The starting design is a nanobody that sits against a largely helical face of its target, a bacterial addiction module antidote protein. Its CDR2 loop supplies much of the contact, with CDR1, CDR3 and a few framework residues around it. Every structure and binding effect described here is inferred by computation, and none has been observed in an experiment.

Target sequence: MKNHKSTSYEEGLMERLKSPEYAANYLKASLDDGIDNFLNALRDVAKAYSFSHVAKKTKLGRESLYKALSKKGNPSISTLNNVLHSVGLKLSVESK

Starting nanobody: QVQLQESGGGLVQPGGSLRLSCAASGTLSGIFSLGWYRQAPGKERELVASIFLLGLTSYAESVEGRFTISRDNVKNTLYLQMNSLKPEDTAMYYCRDNYHKSWGQGTQVTVSS

Residues are numbered sequentially along each chain, without an antibody numbering scheme. The binder's Leu53 and Leu54 lie against a hydrophobic patch formed by the target's Leu13, Met14, Leu17 and Tyr26, and their backbone hydrogen-bonds to its Asp44. Nearby, the binder's Phe52 rests on the target's Asn37 and Asn40, Tyr37 hydrogen-bonds to the target's Asp33, and Lys101 pairs with its Asp32. Each variant makes one swap in the binder and is compared with the working design, the best so far.

Leu53 to Ile, in CDR2, is expected to leave binding about the same. Isoleucine keeps the packing on the target's Leu13 and Tyr26 and adds Tyr9, but the pose shifts and the backbone hydrogen bonds to Tyr26 and Asp44 disappear. The binder's Ser33 replaces Tyr37 as a partner for the target's Asp33. Gains and losses appear to cancel, and leucine stays.

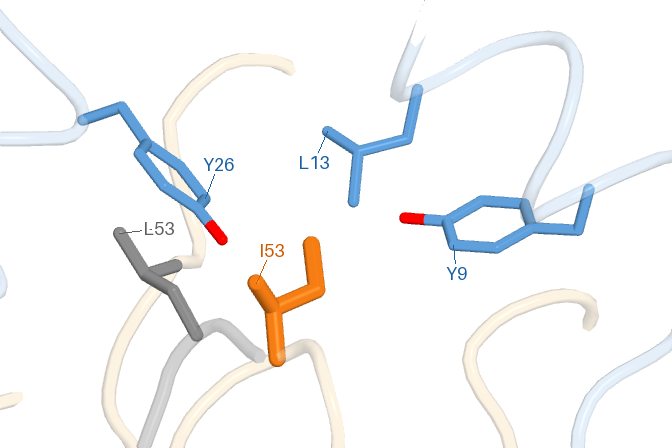
Leu53 to Ile beside the target's Tyr9, Leu13 and Tyr26, with the old binder laid onto the new pose, the old side chain gray, the new one orange and target residues blue. In every panel, a dashed line is a polar contact in that particular model; the text counts only contacts that most of the models share.

Asn98 to Ser, in CDR3, is expected to help. Asparagine only grazes the target's Ala29 and Asp33, whereas serine settles against Ala29 and hydrogen-bonds to Asp33. A small hydroxyl-bearing side chain plausibly suits a spot so close to the helix and its carboxylate. This variant becomes the working design.

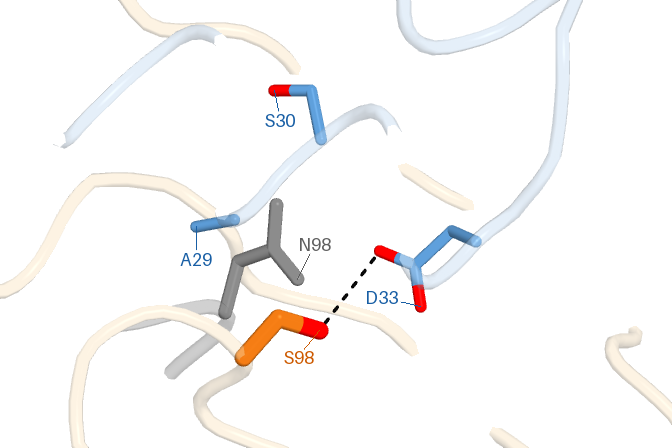
Asn98 to Ser, with the target's Ala29, Ser30 and Asp33.

Leu53 to Ser is expected to hurt badly. In the working design, this leucine nestles among the target's Leu13, Leu17, Tyr22 and Tyr26. The serine variant cannot be placed on the target with confidence, so its contacts are unknown, but a short polar side chain would probably leave this greasy patch poorly covered.

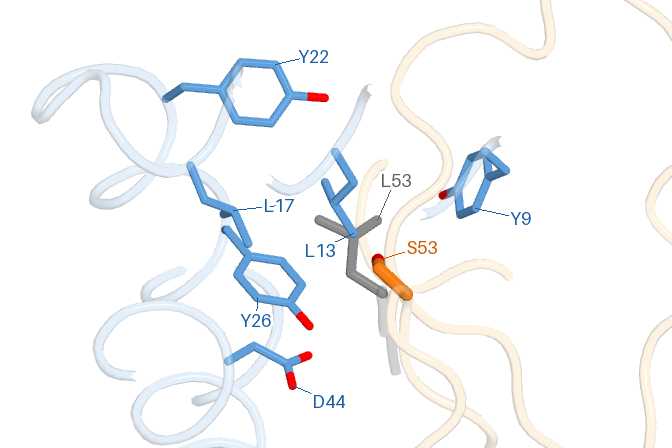
Leu53 to Ser, with the target's Tyr9, Leu13, Leu17, Tyr22, Tyr26 and Asp44.

With Leu53 to Tyr, the expected harm is large as well. Again no reliable binding mode emerges. Tyrosine offers ample nonpolar surface, but its long, rigid ring may not fit where leucine does, which suggests that shape matters along with hydrophobicity.

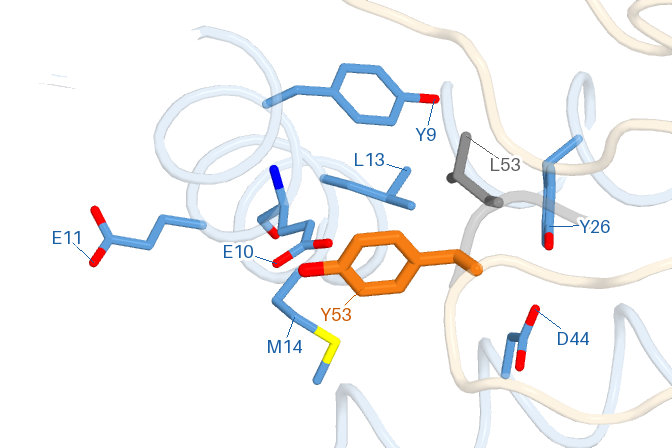
Leu53 to Tyr, with target residues including Tyr9, Leu13, Met14, Tyr26 and Asp44.

Phe52 to Tyr, also in CDR2, is expected to hurt considerably. Phenylalanine lies against the target's Asn37, Asn40 and Ala41. Tyrosine gains hydrogen bonds to those asparagines but gives up Ala41, while the binder's Tyr37 and Ser50 lose their bonds to the target's Asp33 and Asn37, respectively. The added hydroxyl seems to disrupt a polar network that was already satisfied.

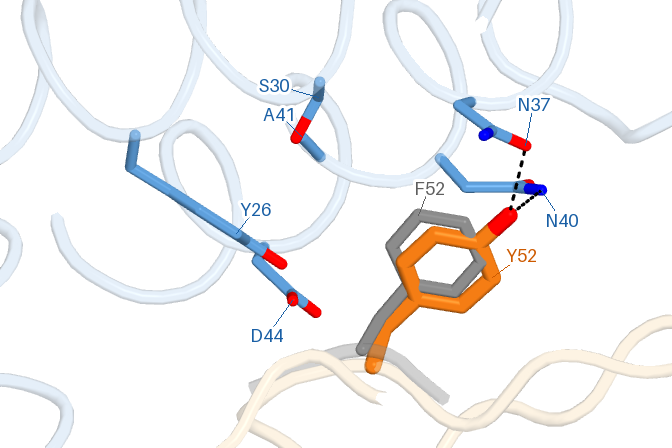
Phe52 to Tyr, with target residues including Asn37, Asn40 and Ala41.

Swapping Phe32 to Gly, in CDR1, is expected to hurt. The ring covers the target's Tyr22, Asn25 and Tyr26, and glycine scarcely reaches that surface. The binder's Tyr99 picks up contact with Tyr22, but Ser98 loses its hydrogen bond to the target's Asp33. Lost packing and a looser loop are both plausible costs.

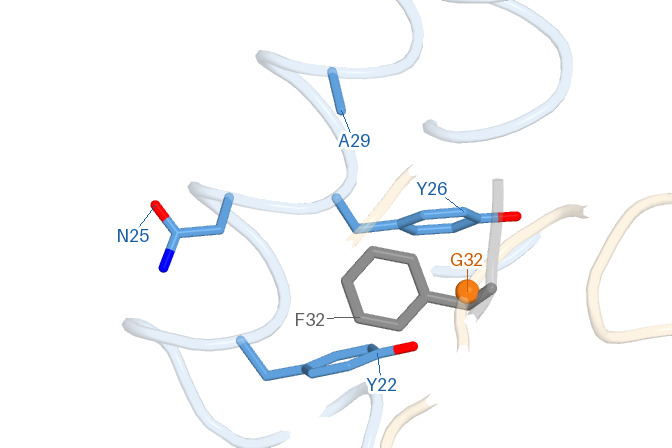
Phe32 to Gly, with the target's Tyr22, Asn25, Tyr26 and Ala29.

Ser98 to Tyr is likewise expected to hurt. Despite its size, tyrosine merely brushes the target's Ala29 and makes no hydrogen bond to Asp33. It has a hydroxyl, as serine does, but probably holds it too far from the backbone to serve the same purpose.

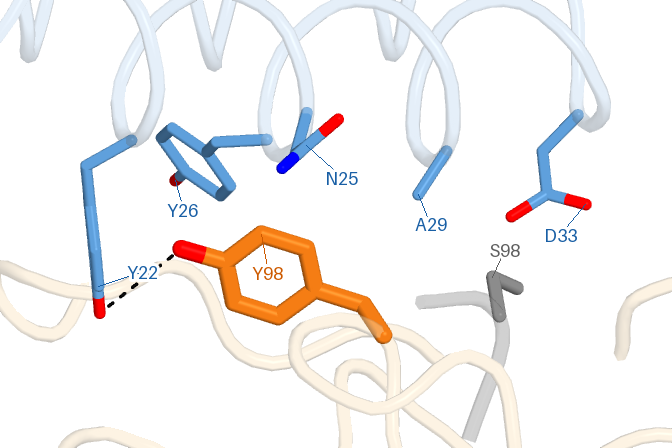
Ser98 to Tyr, with target residues including Ala29 and Asp33.

Ser58 to Arg, in CDR2, is expected to hurt a great deal. Serine makes only glancing contact with the target's Asn37 and Asn40, while arginine forms a salt bridge with Asp36 and a hydrogen bond to Asn37. Yet the binder's Tyr37 and Ser98 both let go of the target's Asp33, and Ser50 lets go of Asn37. The new charge pair apparently cannot pay for the bonds lost around it.

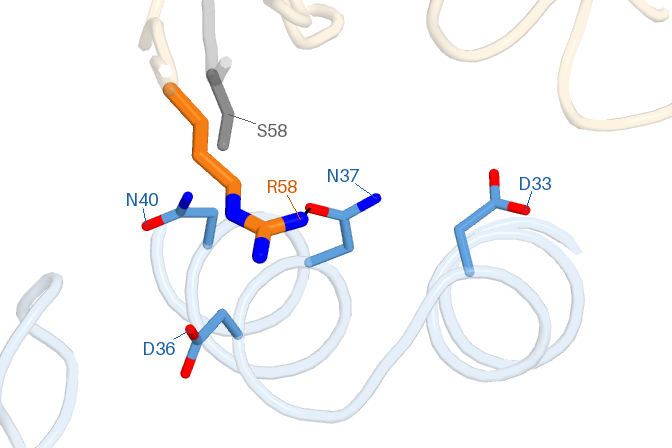
Ser58 to Arg, with the target's Asp33, Asp36, Asn37 and Asn40.

For Leu54 to His, in CDR2, the expectation is severe harm. Leucine packs against the target's Met14, Leu17, Asp44 and Lys47, with its backbone bonded to Asp44. The histidine variant finds no dependable pose. A flat, polar ring is likely a poor substitute beside methionine and leucine, even with charged residues close by.

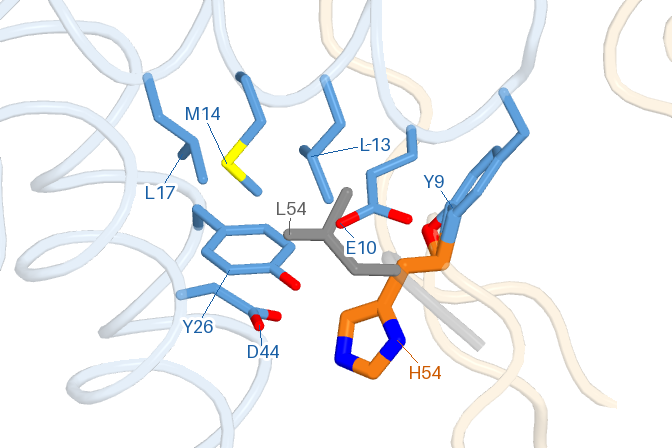
Leu54 to His, with target residues including Leu13, Met14, Leu17 and Asp44.

Tyr99 to Val, in CDR3, is expected to hurt. Tyrosine leans on the target's Asn25 and Ala29, but valine keeps no lasting contact, presumably because it is too short. The salt bridge from the binder's Lys101 to the target's Asp32 also goes, so the ring may help position this stretch of loop.

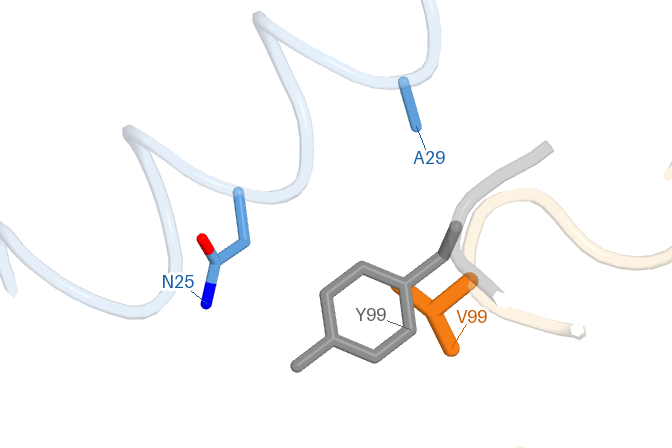
Tyr99 to Val, with the target's Asn25 and Ala29.

Leu53 to Gly is expected to hurt sharply. With no side chain, the position hardly meets the hydrophobic patch, its backbone hydrogen bonds vanish and the binder shifts. CDR1 makes new contacts with the target's Tyr9, Arg16 and Tyr22, but the binder's Ser50 and Phe52 lose their hold on Asn37, and Tyr37 its bond to Asp33. The leucine thus appears to anchor the wider pose.

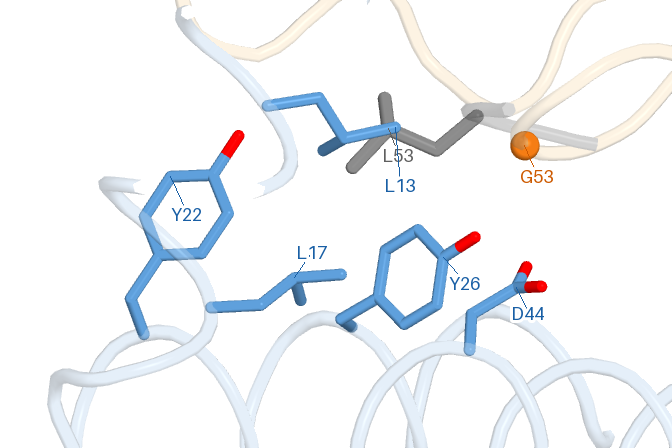
Leu53 to Gly, with the target's Leu13, Leu17, Tyr22, Tyr26 and Asp44.

Changing Lys101 to Asn, in CDR3, is expected to hurt. Lysine forms a salt bridge with the target's Asp32, whereas the shorter, neutral asparagine has no stable partner. Reach and positive charge both probably count beside this acidic residue.

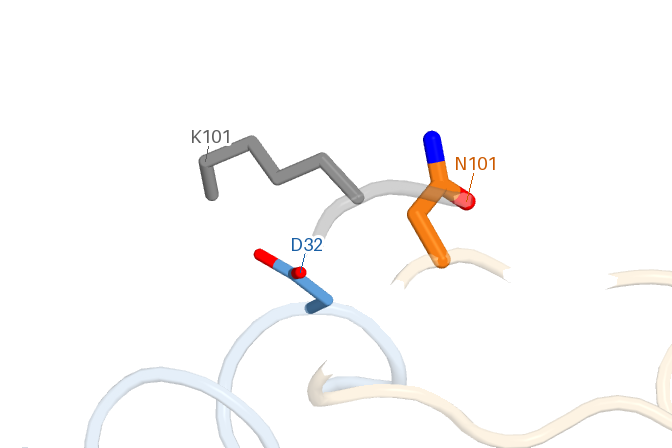
Lys101 to Asn, with the target's Asp32.

Tyr99 to Trp is expected to help. Tryptophan keeps the contact with the target's Asn25 and exchanges Ala29 for Tyr22 and Tyr26. Its broad indole ring plausibly covers this aromatic surface better, in keeping with the loss predicted for the much smaller valine. The swap joins Ser98 in the working design.

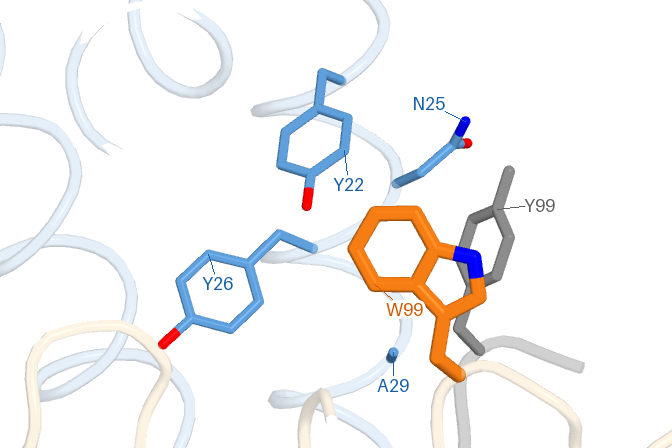
Tyr99 to Trp, with the target's Tyr22, Asn25, Tyr26 and Ala29.

Leu53 to Ile, now made with Ser98 and Trp99 in place, is expected to hurt. In this background leucine packs only on the target's Tyr26, with backbone hydrogen bonds to Tyr26 and Asp44. Isoleucine retains all of that and adds Leu13, Leu17 and Tyr22, so the contacts do not explain the loss. The same swap was neutral in the starting design, a reminder that tolerance can depend on the rest of the binder.

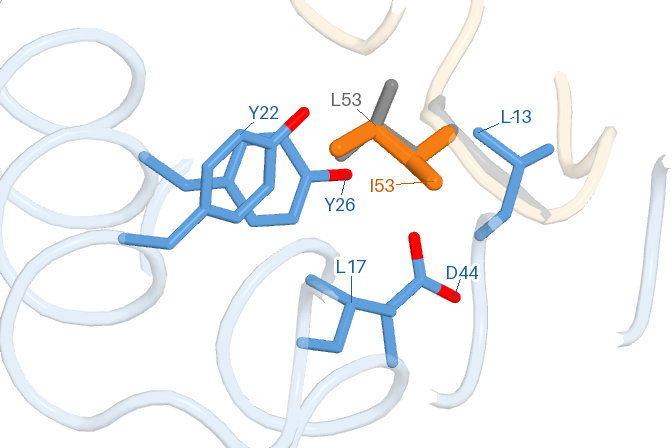
Leu53 to Ile, with the target's Leu13, Leu17, Tyr22, Tyr26 and Asp44.

Ser33 to Glu, in CDR1, is expected to hurt greatly. Serine hydrogen-bonds to the target's Ser30, and with glutamate the complex can no longer be modelled convincingly. A longer, negative side chain may crowd this spot and be repelled by the target's nearby Asp33.

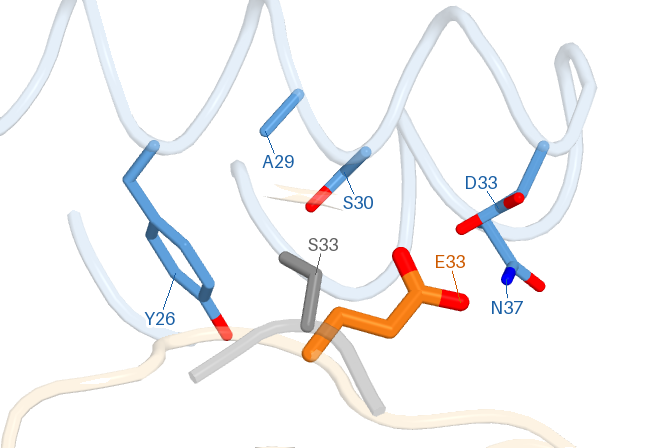
Ser33 to Glu, with the variant laid onto the earlier design's pose beside the target's Tyr26, Ala29, Ser30, Asp33 and Asn37.

Leu53 to Thr is expected to hurt. Threonine touches the target's Tyr9 and Leu13 but loses the packing on Tyr26 and the backbone hydrogen bonds, while the binder's Phe32 gains contact with Tyr26. Being smaller and partly polar, threonine probably seats the loop less well than leucine.

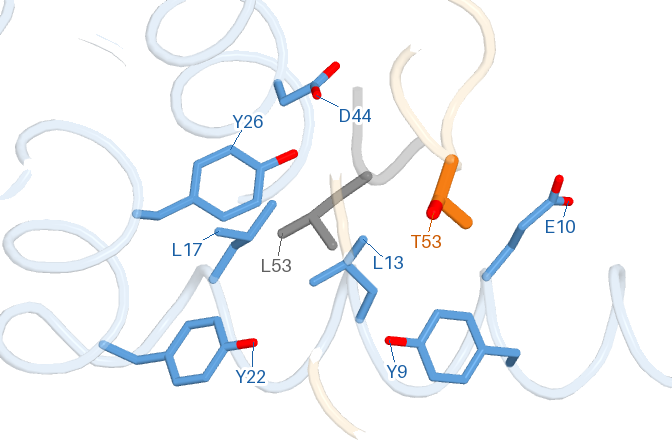
Leu53 to Thr, with target residues including Tyr9, Leu13, Tyr26 and Asp44.

Ser98 to Asn, which restores the original residue beside Trp99, is expected to hurt markedly. Here asparagine matches serine in packing on the target's Ala29 and bonding to Asp33, and the binder's Phe32 and Leu47 even gain contacts with the target's Tyr26 and Asp33, respectively. These contacts leave the drop unexplained, and they show that the hydrogen bond alone cannot account for serine's advantage. Serine stays.

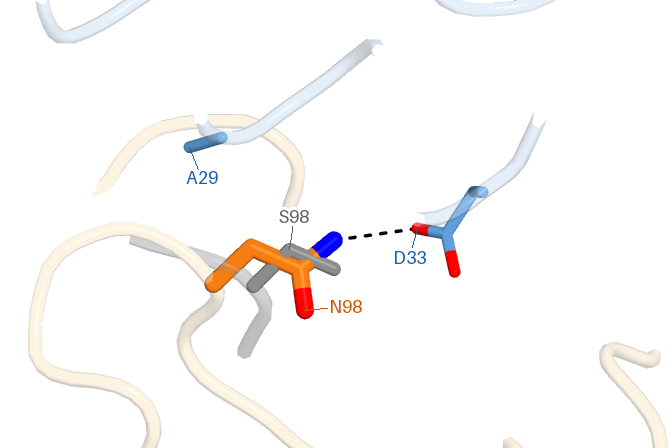
Ser98 to Asn, with the target's Ala29 and Asp33.

The best design overall carries Asn98 to Ser and Tyr99 to Trp. It is predicted to bind far better than the starting nanobody, although its modelled interface is only moderately confident.

Final nanobody: QVQLQESGGGLVQPGGSLRLSCAASGTLSGIFSLGWYRQAPGKERELVASIFLLGLTSYAESVEGRFTISRDNVKNTLYLQMNSLKPEDTAMYYCRDSWHKSWGQGTQVTVSS

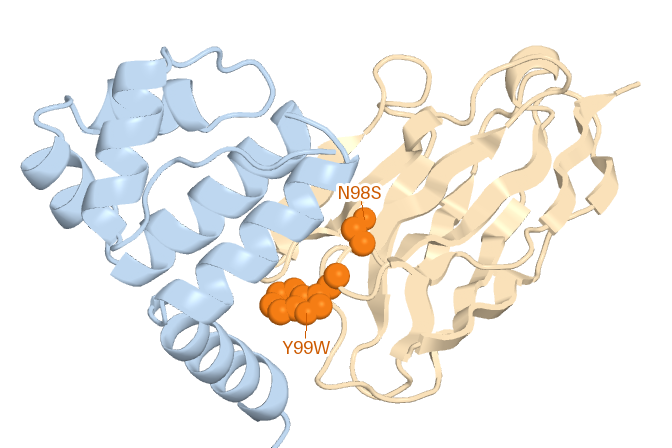
The whole final complex, with the target pale blue, the binder pale orange and the side chains that differ from the start as orange spheres.

For this target, the predictions favor a binder that keeps leucine at positions 53 and 54, covering the hydrophobic patch while the backbone bonds to the target's Asp44. They favor phenylalanine at 52 against the target's Asn37, Asn40 and Ala41, and a large aromatic at 99, best of all tryptophan, over its Tyr22, Asn25 and Tyr26. Phenylalanine is also preferred to glycine at 32. On the polar side, they favor serines at 33 and 98, facing the target's Ser30 and Asp33, and lysine at 101 for its Asp32.

The predictions argue against small, polar or aromatic replacements at 53, histidine at 54, glutamate at 33 and larger side chains at 98. They also disfavor tyrosine at 52 and arginine at 58, whose new polar contacts come at the expense of the hydrogen bonds that the binder's Tyr37 and Ser50 make to the target's Asp33 and Asn37.